The target is a polymerase nucleotidyl transferase domain-containing protein from Streptomyces.

Target sequence: MKRERATEMLHKMLDNLDAGSRPLDLVDEVYVFGSYARGALQPGDLDVAVIHRTDTEFTEHVVGALMYGRDPMAGMKRALKGSKRGFQFQFNQNDRLPEGSEPRLLWKRGDTRATAEERLQAMKADPDAGRAPRDAMIEQFDGLDRWIPLPIRIRLVELVDTGAIEISRIALTAADPTDPAAVAALGRRWKTDSPLHRAAAAAVRYTEDSGMSPPSLWVQGQPLDHRRNQYGADALWINLGWYHFDQLVFRLREGAQSLEVVRPTRTQPLHALHITVRDIAALAPL

Starting minibinder sequence: MSEEKKKFYRKLIKGLRKKLAELQDEFLENLDDDKSDREKQDKFNSFSTAFREAIRFLEEKLENS

All structures and binding outcomes described here are computed predictions, and none has been tested by experiment.

## Trial 1: E29I, D33I, A50V

The binder replacements E29I in helix 1, D33I in the loop and A50V in helix 2 together rank lower than the starting design. Neither sequence docks reliably, so contacts cannot explain the difference. The start remains the reference, meaning the best design so far, on which each trial builds.

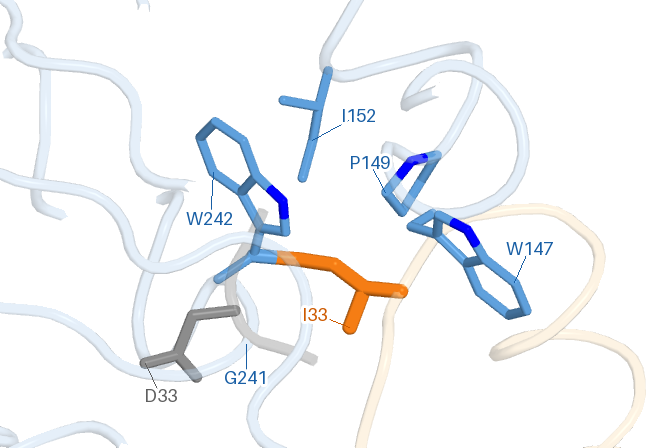
D33I near target W147, P149 and W242, with the old binder laid onto the new pose, the old side chain gray, the new one orange and target residues blue. Only one of the repeated predictions is pictured each time, with dashes for its possible hydrogen bonds; only those that persist from model to model count as bonds in the text.

## Trial 2: L16F, L28S, F47I

With L16F and L28S in helix 1 and F47I in helix 2, the design ranks lower. Its placement on the target is still uncertain, leaving the cause unknown, and the replacements are dropped.

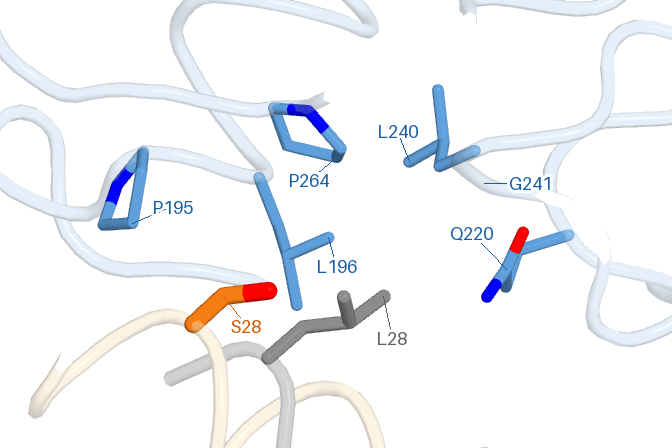
L28S near target P195, L196 and P264.

## Trial 3: F47W

The single replacement F47W in helix 2 ranks far higher and becomes the reference. A binder that had no dependable placement now lays W47 against target L66 and the loop of G69, R70, D71 and P72. The broad indole ring probably covers this surface more fully than phenylalanine can, giving the helix an anchor.

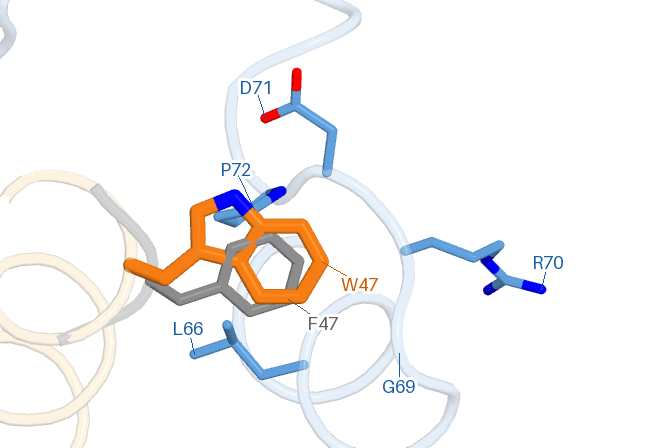
F47W with target L66, G69, R70, D71 and P72.

## Trial 4: N45F, S46E, R52K

Combining N45F, S46E and R52K in helix 2 leaves the rank about unchanged, and none is kept. Binder N45 and S46 only graze target Q93, whereas F45 rests on target P149, and E46 meets target M73 and F91 and forms a salt bridge with K77. R52K exchanges proximity to the positive target R96 for a salt bridge with D246.

These gains may be offset by costs: E46 lies near the negative target D71, and binder T49 loses contact with target N92.

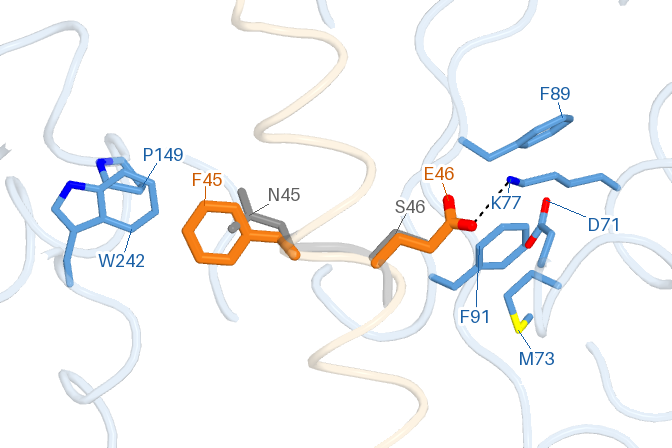
S46E and N45F with target D71, M73, K77, F91 and P149.

## Trial 5: L28I, Q41E, L58Y

L28I in helix 1, joined by Q41E and L58Y in helix 2, ranks higher, and all three enter the reference. I28 keeps leucine's contacts with target L196, Y243 and P264. Positions 41 and 58 previously had no consistent partner; now E41 brushes target R263 and Y58 leans on target T59.

Elsewhere, binder D25 gains a hydrogen bond to target W190 and binder K35 a backbone hydrogen bond to target R263, while binder L12 leaves target V63. The added ring and hydrogen bonds may both help, but no replacement can be credited alone.

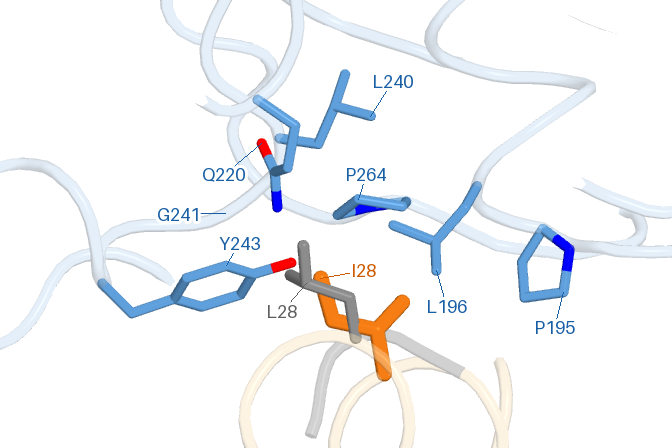
L28I with target L196, Y243 and P264.

## Trial 6: R52K

On its own, R52K in helix 2 ranks level with the reference and is set aside. Arginine makes only glancing contact with target Y243 and D246. Lysine forms a salt bridge with D246 but sits near target R96, so attraction and repulsion may roughly cancel.

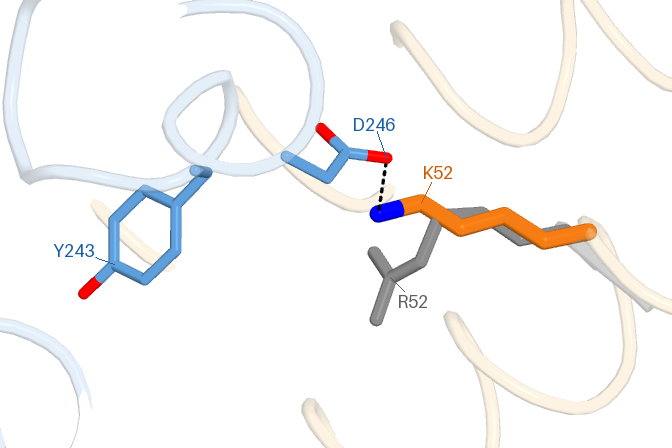
R52K with target Y243 and D246.

## Trial 7: E53N

E53N in helix 2 ranks lower, so glutamate stays. E53 lies against target N92 and hydrogen-bonds to it, whereas the shorter, neutral asparagine scarcely reaches it. Losing that bond is a plausible cause, since a carboxylate is a good acceptor for an amide's hydrogens.

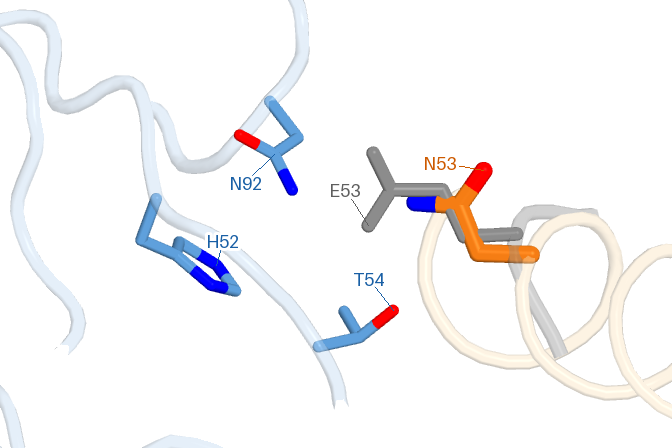
E53N with target H52, T54 and N92.

## Trial 8: L31F, A50W, R52E

The design with L31F in the loop and A50W and R52E in helix 2 ranks far lower and is discarded. L31 fits against target R263, but F31 only skims R263 and W147. W50 retains alanine's contacts with target L66 and P72 and adds M73. Position 52 trades faint contact with target Y243 and D246 for faint contact with R96, and binder S36 gains target W147.

The contacts do not clearly account for so large a fall. Looser loop packing, crowding at position 50 and an acid near target D246 are all possible contributors.

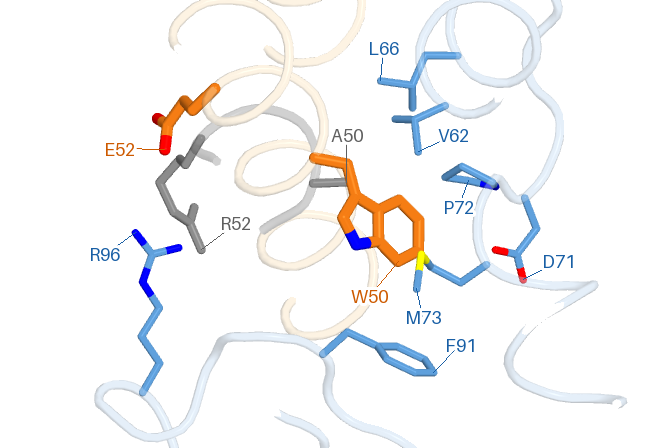
A50W and R52E with target L66, P72, M73 and R96.

## Trial 9: R38E, E53Q, F57N

Together, R38E, E53Q and F57N in helix 2 rank far lower, and the reference stands. Charge reversal at position 38 removes a salt bridge with target D47 and puts an acid near target D45. Q53 still touches target N92 but lacks the hydrogen bond. N57 hydrogen-bonds to target T54 and T59, giving up the ring that covered D55, T56 and T59.

Binder A50 also loses target L66, while binder S36 gains target W147. The new contacts apparently fail to repay the combined losses, although the cost of each is unresolved.

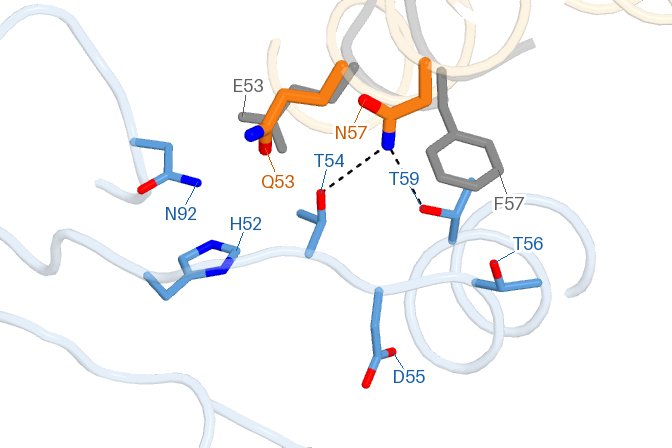
F57N and E53Q with target T54, D55, T56, T59 and N92.

## Trial 10: K35L, R38Q, F44W

With K35L in the loop and R38Q and F44W in helix 2, the design ranks far lower and is not kept. Position 35 loses its backbone hydrogen bond to target R263, position 38 swaps its salt bridge with target D47 for contact with P149, and the ring at position 44 moves from target Y243 to W242.

The binder also shifts. Its D37 and T49 gain interactions with target W147 and Q93, but its I28, E29 and D32 lose interactions with target Y243, S194 and R263, respectively. This wider rearrangement may explain the size of the drop.

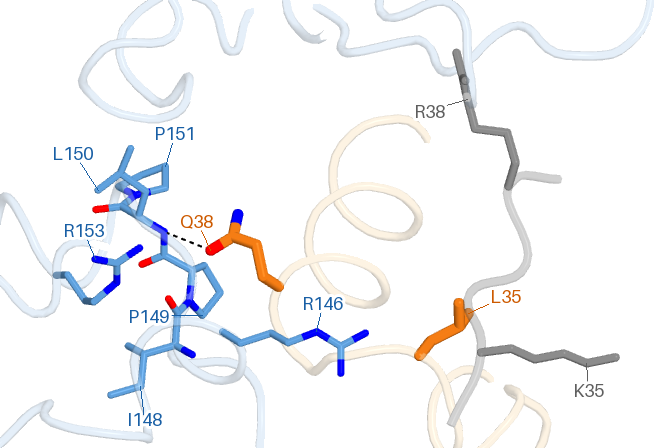
R38Q and K35L near target R146, P149 and R153, with the old binder laid onto the new pose.

## Trial 11: D42Q

D42Q in helix 2 makes no appreciable difference to the rank and is not adopted. Both side chains lightly touch target Q88, and glutamine also grazes F89. The backbone hydrogen bond between binder K35 and target R263 disappears, suggesting that this bond is dispensable.

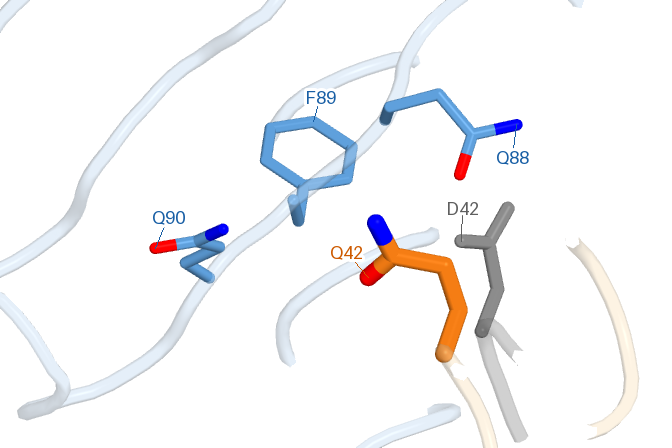
D42Q with target Q88, F89 and Q90.

## Trial 12: S46E, F51Y, E53D

The helix 2 replacements S46E, F51Y and E53D rank higher as a set and are carried forward. Where serine hardly met target M73 and Q93, E46 lies along M73 and pairs with K77, despite the nearby negative D71. Y51 preserves the ring contact with target L66, and D53 keeps the hydrogen bond to target N92. Binder F57 gains target T54, while binder A50 loses target L66.

The salt bridge may contribute, but it also appears in trial 4 without a net gain. At position 53, both acids make the hydrogen bond and neither amide does, suggesting that the carboxylate matters more than length.

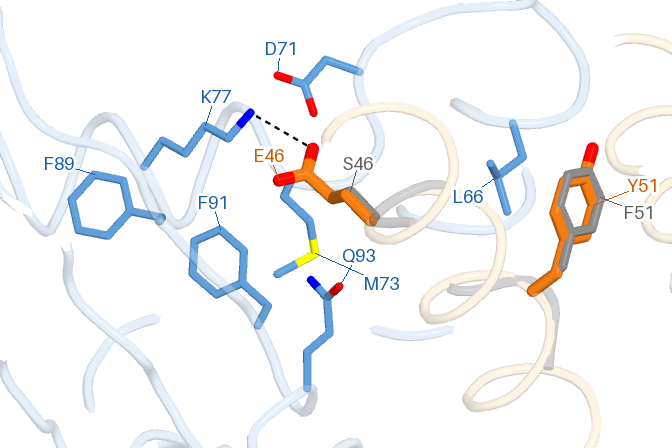
S46E and F51Y with target L66, D71, M73 and K77.

## Trial 13: F27M, N45T, K61T

F27M in helix 1, with N45T and K61T in helix 2, ranks about the same, leaving the reference in place. Binder positions 27 and 28 both lose target Y243. Position 45 stays marginal, brushing target R96 and W242 as well as Q93, and position 61 loses a slight contact with target T56. None of the lost contacts seems essential here.

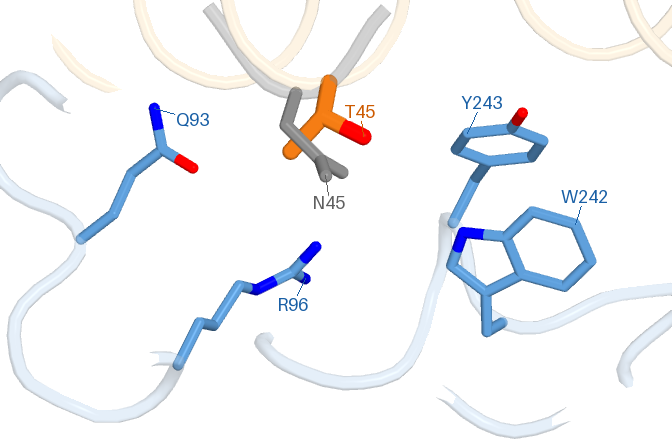
N45T with target Q93, R96, W242 and Y243.

## Trial 14: Y58F

Y58F in helix 2 ranks on a par with the reference, so tyrosine is retained. Either ring rests on target T59, which suggests that the hydroxyl adds little.

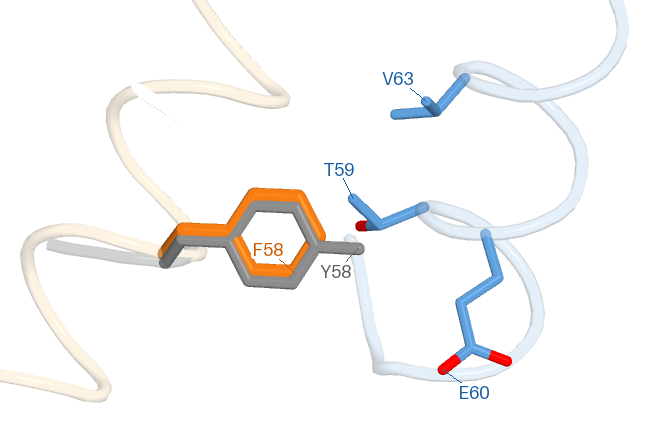
Y58F with target T59, E60 and V63.

## What the target wants

The best design overall comes from trial 12. It carries L28I, Q41E, S46E, F47W, F51Y, E53D and L58Y, ranks far higher than the start and has a confidently predicted interface.

Final sequence: MSEEKKKFYRKLIKGLRKKLAELQDEFIENLDDDKSDREKEDKFNEWSTAYRDAIRFYEEKLENS

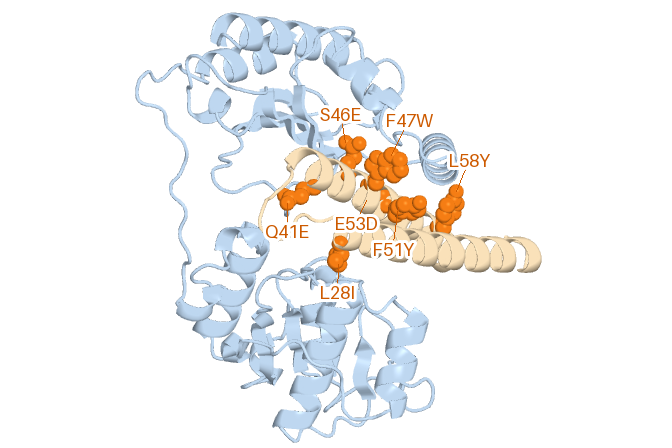
The final complex, with the target pale blue, the binder pale orange and side chains that differ from the start as orange spheres.

Above all, the predictions favor tryptophan at binder position 47, against target L66 and the G69–P72 loop. They also favor an acid at position 53 to hydrogen-bond with target N92. With less certainty, because the evidence comes from grouped replacements, they support aromatic rings at 57 and 58 near target T59 and glutamate at 46 facing target K77.

The binder's helix 1 and loop supply another modelled contact area. Aliphatic residues at 28 and 31 meet target L196 and R263, respectively, while binder D25, E29 and D33 form polar links to target W190, S194, R266 and T267. Their individual contributions remain unresolved.

The predictions disfavor asparagine at 53, the combinations that remove binder R38 while altering F44 or F57, and added bulk at 31 and 50 together with an acid at 52. They show no reward for a salt bridge from lysine at 52, where a like charge lies close by.